Our target is an HMA domain-containing protein from Heyndrickxia: MENMTVYAKNATDPSQIQLIEHELKKMDGIERVLSDTNDGEIKIEFNPGQLTQREIITKMEELNVHLILEE

We start from this antibody Fv, with its heavy chain (HC) and light chain (LC) each numbered sequentially: VH: EVQLVESGGGLVQPGGSLRLSCVASGLTLSNNPMSWVRQAPGKGLEWVSAISVVGGNTYYSDSVKGRFTISRDSSMNTLYLQMDSLRVEDTAVYFCARLNPDGGVGKDNDRRKPGYWGQGTLVTVSS VL: QSVVTQPPSVSAAPGQKVTISCSGGSFGDDRYFTSWYQQLPGTAPKLLIYDDNQRASGIPDRFSGSKSGTSATLDITGLQTGDEADYYCGTMHFYTKKMVFGGGTKLTVL

The two are predicted to dock like this:
């Protein structure tokens, strides 16, 4: 299992948090999702043998999660 | 390479104030959650304060809340700890640290980089 | 708040294995994340393990961490005299961001 942390501009609303966590937990390979509405922090525990960070990021973008990326 | 260098420690009387600084190189402080941790002489580690990446939210141990203020200056890549109303029990070496390599943004969110601690600065509160 | 307990000391011979425990109510709660730190005499602490069981970069695989039930453990195999140090566990709550360190464990290599 590995962890990844991302920050999202629109993950500060409790109803949005519930949607993000619910939809991510459906993915095979996701073990745990924690979301903090104070700063939009999302910590995701996943199996790297089943999912990549890129696939998780793609899914979040499909859910209209606006990630803060430094690229 | 990453370096964290603390300064600003010294001898101060009870009720006094000090400002600690932590200058970072090789690490962007505004992209990482950062903490202050202290260690009284001959004692264990005690977490003091943290500042988050996004929004700059600040967190304090109950022992310092209301007396200490954590802040950062992104242009100087410097973390601060303002310590007011100092007490004898605040006597310790104060470390600037990134306690966990997971939790940064961008290039600094590489879990293969170690957690980083400075070498500390001594604060002595004594009459 | 949470109390995190470590044995005050442990010892073993070079080449042997030692286990350092860290206990408290927080370990049964999946909102807490555990780290382990090594502090050699006169130096700043150094991260060994983060997020319960992830080795920090540059840490040899003879150091391993685990979390189960109400406790966490740091295992050190193939003990070397250079491992003689103080070892701290720390737990951080994901939401409150508060960290609590154990009291530390002094490892003596005899």
């Amino acid at each position: 299992m590995e962890n990844m942390t991302v920050y999202a501009k629109n993950a500060t609303d409790p109803s949005q948090i519930q949607l993000i966590e619910h939809e991510l937990k459906k993915m095979d390979g996701i073990e745990r999702v924690l979301s903090d509405t104070n700063d939009g922090e999302i910590k995701i525990e996943f199996n790297p043998g089943q999912l990549t960070q890129r696939e998780i990021i793609t899914k979040m973008e499909e859910l209209n999660v606006h990630l803060i990326l430094e690229e | 390479e990453v370096q964290l260098v603390e300064s600003g420690g010294g001898l101060v009387q009870p009720g006094g104030s000090l400002r600690l600084s932590c200058v970072a190189s090789g690490l962007t402080l505004s992209n990482n959650p950062m903490s202050w941790v202290r260690q009284a002489p001959g004692k264990g580690l005690e977490w003091v304060s943290a500042i988050s990446v996004v929004g700059g939210n600040t967190y304090y141990s109950d022992s310092v809340k209301g007396r200490f203020t954590i802040s950062r200056d992104s242009s100087m890549n410097t973390l601060y700890l303002q310590m007011d109303s100092l007490r004898v029990e605040d006597t310790a070496v104060y470390f600037c640290a990134r306690l966990n390599p997971d939790g940064g943004v961008g290039k600094d969110n590489d879990r293969r980089k170690p957690g980083y601690w400075g070498q500390g600065t001594l604060v002595t509160v004594s009459s | 708040q949470s109390v995190v307990t470590q044995p005050p000391s442990v010892s073993a011979a070079p080449g042997q294995k030692v286990t350092i425990s860290c206990s408290g109510g927080s370990f049964g709660d999946d909102r807490y994340f555990t780290s382990w730190y090594q502090q050699l005499p006169g130096t700043a602490p150094k991260l060994l393990i983060y997020d319960d069981n992830q080795r920090a970069s540059g840490i040899p695989d003879r150091f391993s961490g685990s979390k189960s039930g109400t406790s966490a453990t740091l295992d050190i195999t193939g003990l070397q005299t250079g491992d003689e140090a103080d070892y701290y566990c720390g737990t951080m709550h994901f939401y409150t961001k508060k960290m609590v360190f154990g009291g530390g464990t002094k490892l003596t290599v005899l």

Every structure and binding outcome here is a computed prediction, not a measurement.

We begin with HC L99D, which should bind the target more tightly than the starting antibody. Neither leucine nor aspartate makes a steady target contact from this CDR-H3 position. Elsewhere, LC Tyr95 gains a hydrogen bond to the backbone of target Ser35, and LC Lys97 loses its salt bridge with target Asp36, which hardly explains the gain. We keep the replacement, and this design becomes the reference, the best so far, on which we build.

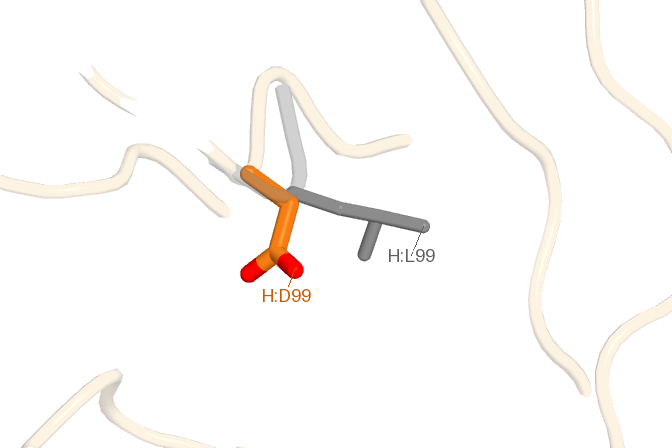
HC L99D, with no target residue near enough to draw; close-ups show old side chains in gray, new ones in orange and target residues in blue. Here and below, any dashes link polar atoms that lie close in one sampled model; the description keeps to bonds found in a majority of the models.

Under HC G104V, predicted binding is improved. This CDR-H3 glycine only grazes target Tyr7, whereas valine rests against target Leu69 and Glu70. The pose also shifts: HC Asn31, Pro33 and Ser52 gain contacts, while others go, including the salt bridge from HC Asp102 to target Lys43. The benefit may come from added nonpolar surface or from the rearrangement. Valine joins the reference.

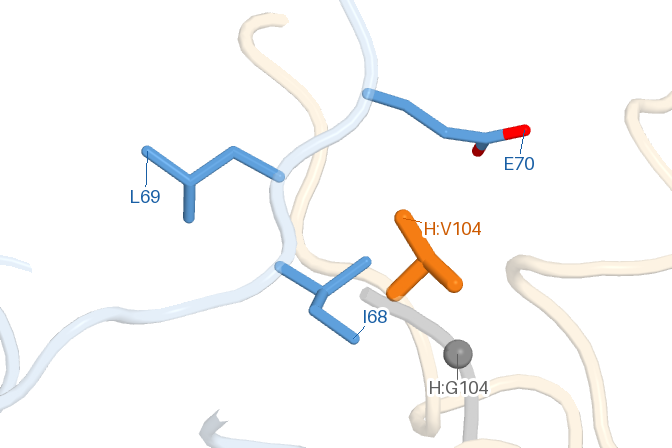
HC G104V beside target Ile68, Leu69 and Glu70, with the old binder laid onto the new pose.

What is modeled next is LC F33L, in CDR-L1, and it appears to impair binding severely. Phenylalanine lies against target Leu34 and Lys43, but leucine reaches only Lys43. The broad ring probably spans a surface that leucine cannot cover, so we keep it.

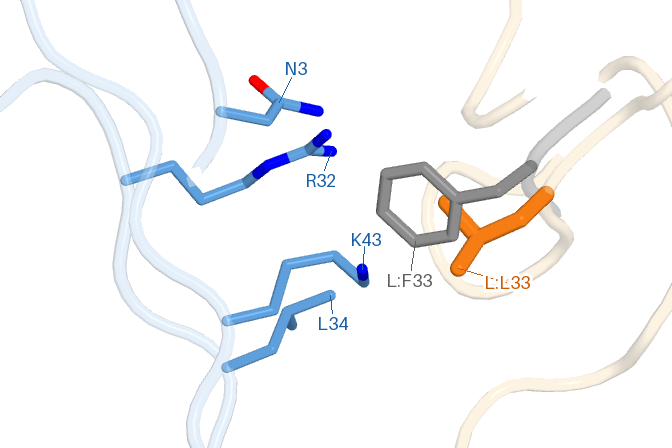
LC F33L with target Asn3, Arg32, Leu34 and Lys43.

Within CDR-L3, the LC F94L replacement sharply decreases predicted affinity. Phenylalanine covers target Leu34, Ser35, Asp36, Glu41 and Lys43, of which leucine retains just Leu34 and Lys43. A flat ring seems to suit these strands better than a branched chain, and the reference stands.

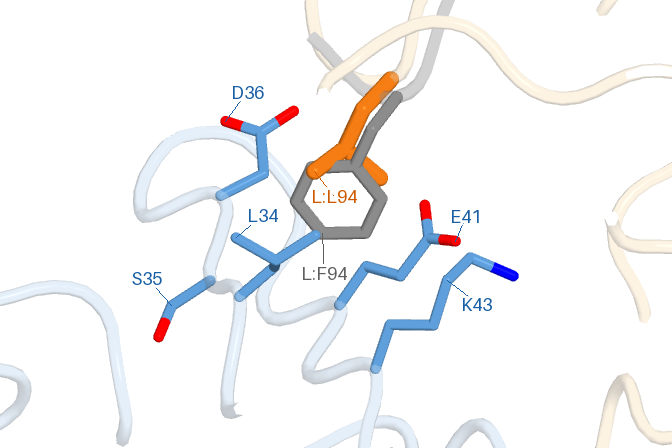
LC F94L with target Leu34, Ser35, Asp36, Glu41 and Lys43.

HC R111Y leaves the binder's predicted hold about as it was. Arginine and tyrosine both lean on target Gln53 from CDR-H3, which suggests that this contact needs no positive charge. We stay with arginine.

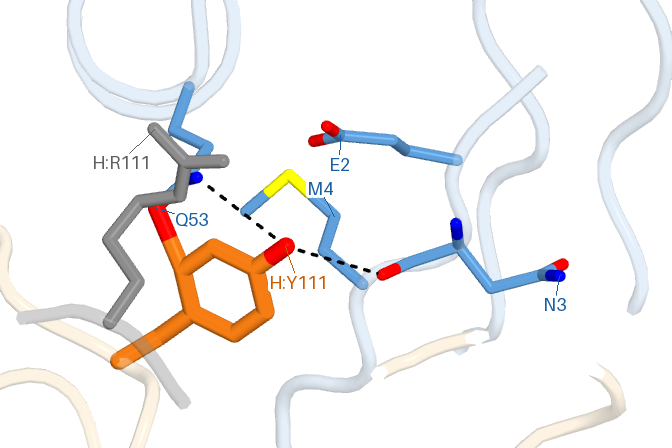
HC R111Y with target Glu2, Asn3, Met4 and Gln53.

Against the target, LC F94H is predicted to perform far worse than the reference. This design settles into no reliable pose, so we cannot say which of the phenylalanine's contacts survive. Histidine is aromatic but smaller and more polar. Taken with leucine, it suggests that this position needs a ring both large and nonpolar.

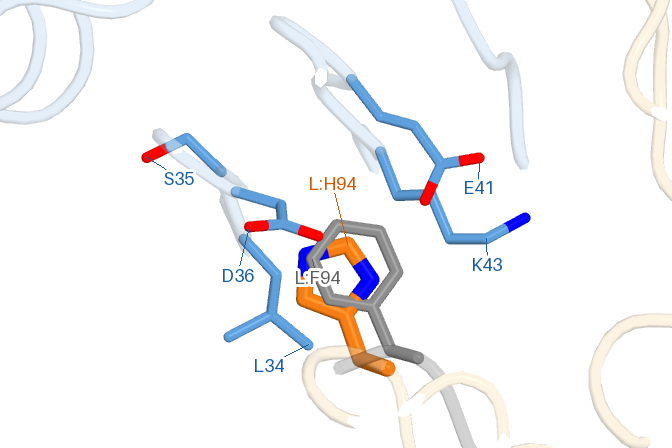
LC F94H with target Leu34, Ser35, Asp36, Glu41 and Lys43.

The HC G103N design should bind about as well as the reference. In CDR-H3, glycine skims target Thr5, Val6 and Tyr7, while asparagine settles against Tyr7. HC Asn32 gains a hydrogen bond to target Glu70, but HC Val104 loses contact with target Leu69. These changes may cancel, and the reference is unchanged.

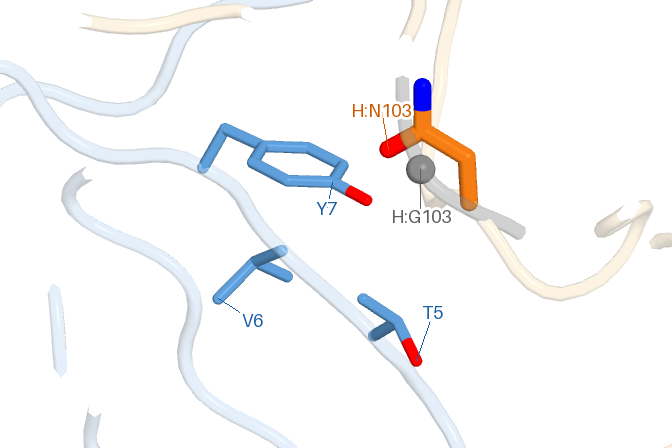
HC G103N with target Thr5, Val6 and Tyr7.

Under HC S52R + HC G103L, computed binding is improved. In CDR-H2, arginine keeps serine's contact with target Asp39 and adds a hydrogen bond to target Tyr7 and a salt bridge with target Glu41. Leucine packs against target Thr5 and Tyr7, which glycine only brushes. HC Asn57 and Tyr59 also gain hydrogen bonds to target Asp39, as does HC Asn32 to target Glu70. A positive charge plausibly suits this acidic patch, and leucine the neighboring strand, but we cannot credit either alone. Both enter the reference.

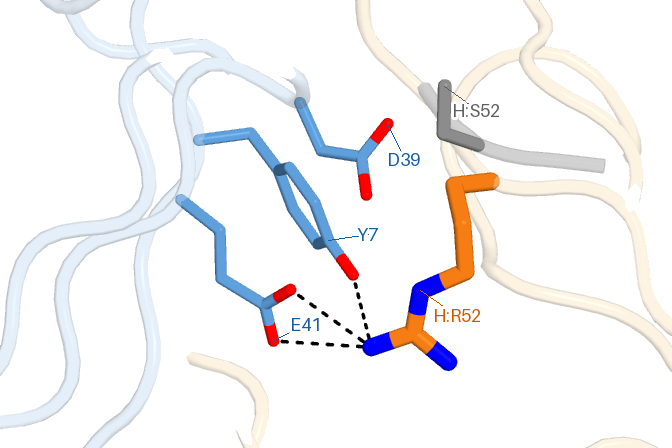
HC S52R with target Tyr7, Asp39 and Glu41.

Now we model HC P33W, in CDR-H1, and it appears to weaken binding greatly. Tryptophan touches target Tyr7, as proline does. Although some contacts form elsewhere, HC Asn31, Asn32 and Val53 lose theirs with target Ile68, Glu70 and Tyr7, respectively. The bulky ring probably displaces its neighbors, so proline stays.

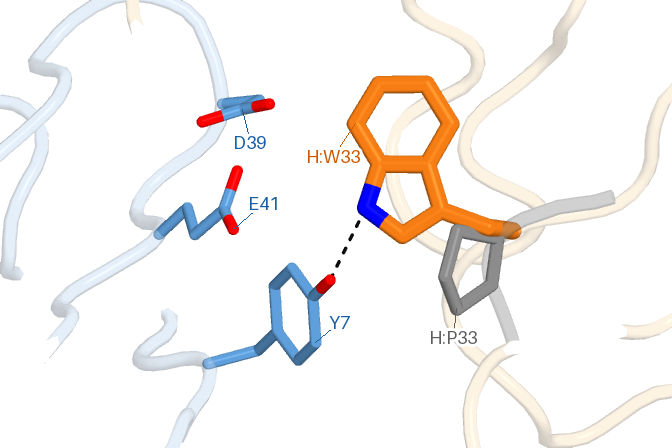
HC P33W with target Tyr7, Asp39 and Glu41.

Back in CDR-L1, LC F33K decreases the expected affinity. Lysine keeps the contact with target Lys43, loses target Leu34 and brings a positive charge close to target Arg32. Repulsion may contribute, but neutral leucine fares even worse here, so losing the ring and its Leu34 contact is the likelier common cause. We retain phenylalanine.

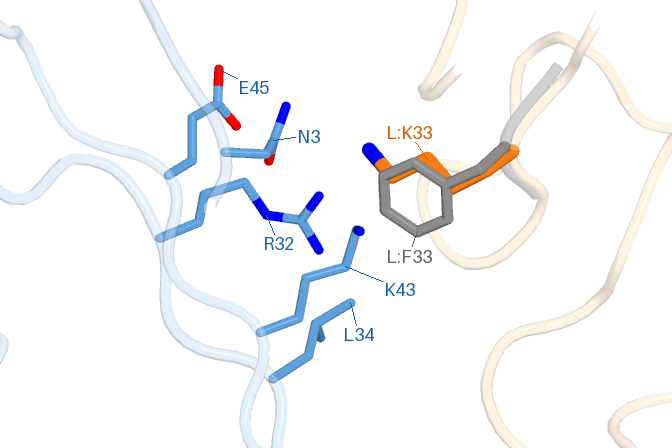
LC F33K with target Arg32, Leu34 and Lys43 among the residues drawn.

HC V54I + HC G106A leaves the modeled grip much as it is in the reference. In CDR-H2, isoleucine keeps valine's contacts with target Tyr7, Asp39 and Gly40 and extends to Ala8, Lys9 and Ile68. In CDR-H3, alanine, like glycine, scarcely meets the target. HC Arg52 loses its hydrogen bond to target Tyr7, and neither replacement is kept.

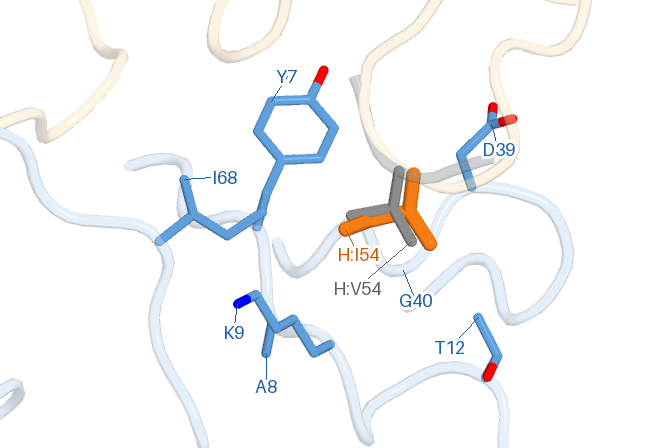
HC V54I with target Tyr7, Ala8, Lys9, Thr12, Asp39, Gly40 and Ile68.

HC K107L is expected to perform on par with the reference. This CDR-H3 lysine forms a salt bridge with Glu61 on a target helix. Leucine instead sits against target Ile57, and its backbone hydrogen bonds to target Arg54. That looks like an even trade, and lysine remains.

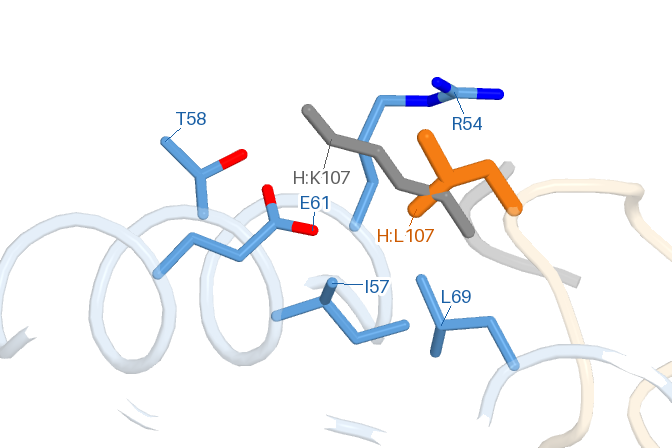
HC K107L with target Arg54, Ile57, Thr58, Glu61 and Leu69.

The HC V54I + LC Y95F design should bind about as tightly as the reference. Isoleucine again reaches target Ala8 and Lys9 without evident benefit. In CDR-L3, phenylalanine rests on target Asp36 just as tyrosine does, hinting that the hydroxyl is dispensable. We carry neither forward.

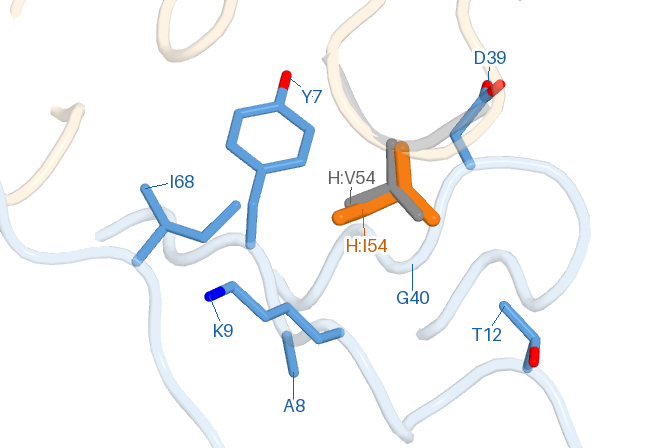
HC V54I beside target Tyr7, Ala8, Lys9, Thr12, Asp39, Gly40 and Ile68.

Predicted binding under HC D108W is preserved. The CDR-H3 aspartate forms a salt bridge with target Arg54, and tryptophan lies against that same residue. Aromatic rings often pair well with arginine, which may make up for the lost charge. Aspartate stays.

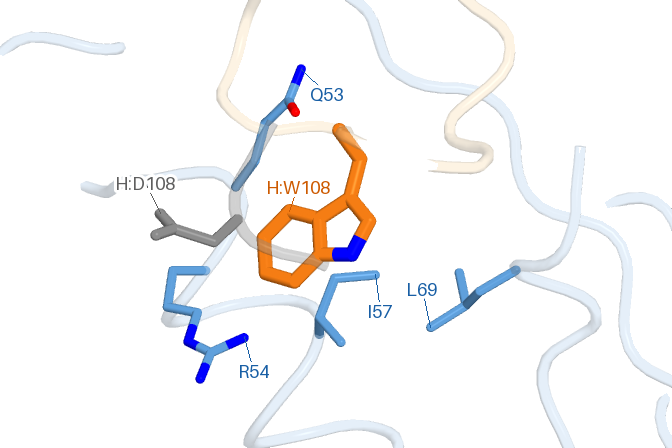
HC D108W with target Gln53, Arg54, Ile57 and Leu69, with the old binder laid onto the new pose.

Here the modeled replacement is HC V53A, in CDR-H2, and it appears to impair binding. Both side chains touch target Tyr7, so the contacts alone do not explain the loss. Alanine may simply bury less of the ring. We keep valine.

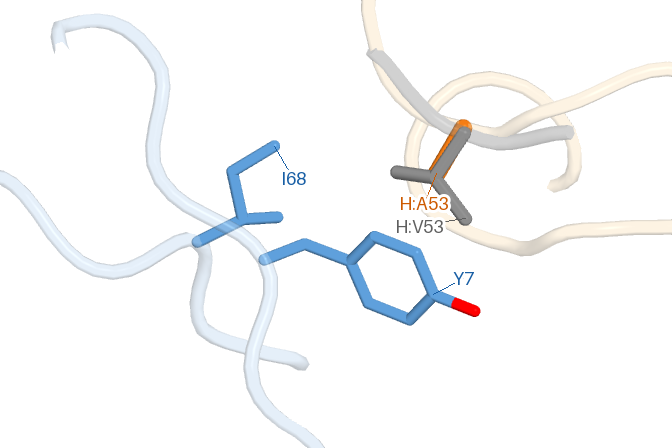
HC V53A with target Tyr7 and Ile68.

Within CDR-H3, HC G106S does not appreciably alter predicted affinity. Glycine brushes target Gln53, Ile57 and Glu70, and serine is just as loosely placed near Gln53, Leu69 and Glu70. Its hydroxyl seems to find no steady partner on the target, and glycine remains.

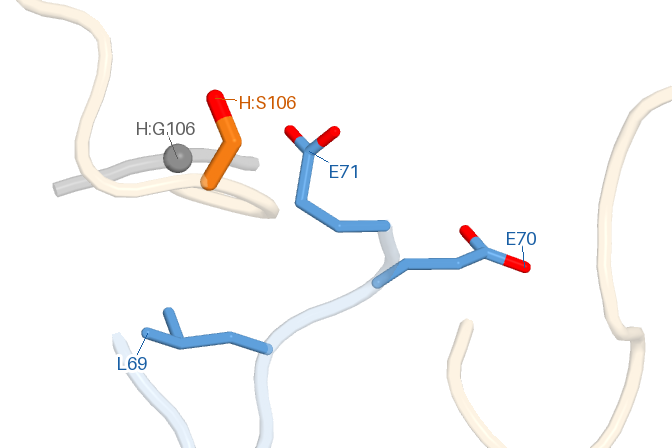
HC G106S with target Leu69, Glu70 and Glu71.

Against the target, HC P33A is computed to perform about as well as the reference. Alanine only grazes target Tyr7, where proline packs, and HC Asn32 loses its hydrogen bond to target Glu70. Recalling tryptophan, we can infer that this position tolerates trimming far better than bulk. Proline is retained.

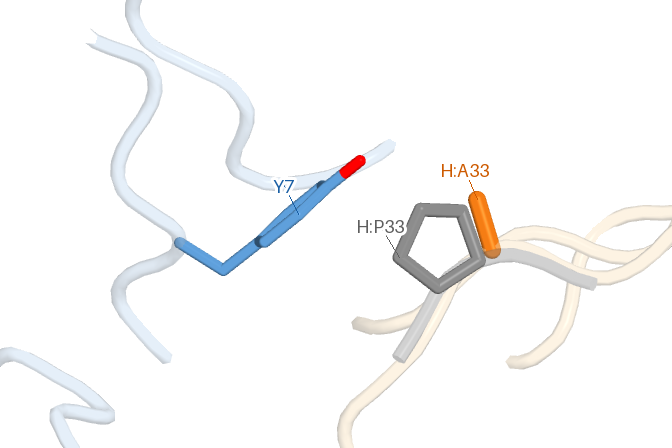
HC P33A with target Tyr7.

The best design overall is therefore HC L99D + HC G104V + HC S52R + HC G103L. Its interface is modeled with confidence, and it is predicted to bind far better than the starting antibody.

Here is its sequence: VH: EVQLVESGGGLVQPGGSLRLSCVASGLTLSNNPMSWVRQAPGKGLEWVSAIRVVGGNTYYSDSVKGRFTISRDSSMNTLYLQMDSLRVEDTAVYFCARDNPDLVVGKDNDRRKPGYWGQGTLVTVSS VL: QSVVTQPPSVSAAPGQKVTISCSGGSFGDDRYFTSWYQQLPGTAPKLLIYDDNQRASGIPDRFSGSKSGTSATLDITGLQTGDEADYYCGTMHFYTKKMVFGGGTKLTVL

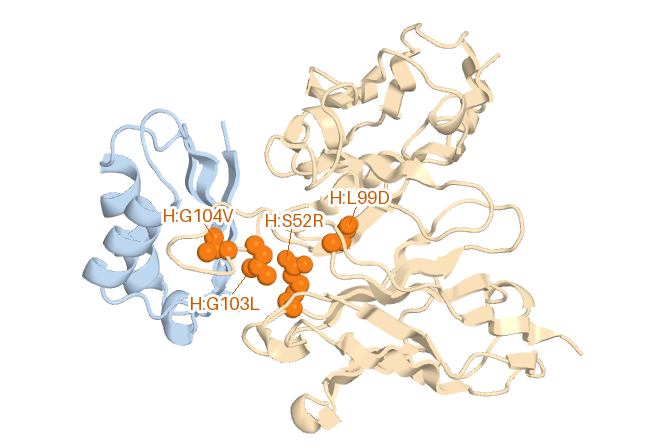
The whole final complex, with the target in pale blue, the binder in pale orange and side chains that differ from the start as orange spheres.

So what does this target want? The predictions favor large nonpolar rings at LC positions 33 and 94, over target Leu34 and Lys43. Around target Tyr7, they favor valine at HC 53 and a compact residue at HC 33, along with the pairing of leucine at HC 103 and arginine at HC 52, which reaches target Asp39 and Glu41. They prefer valine to glycine at HC 104, where in the best design it lies against target Met4, Val6 and Gln53 and pairs its backbone with target Thr5. Aspartate at HC 99 is favored too, apparently indirectly.

There is more freedom at HC 106, 107, 108 and 111, where the replacements tried make little predicted difference, even when a salt bridge is traded for packing. What the predictions discourage is giving up either LC phenylalanine, crowding HC 33 or shrinking HC Val53.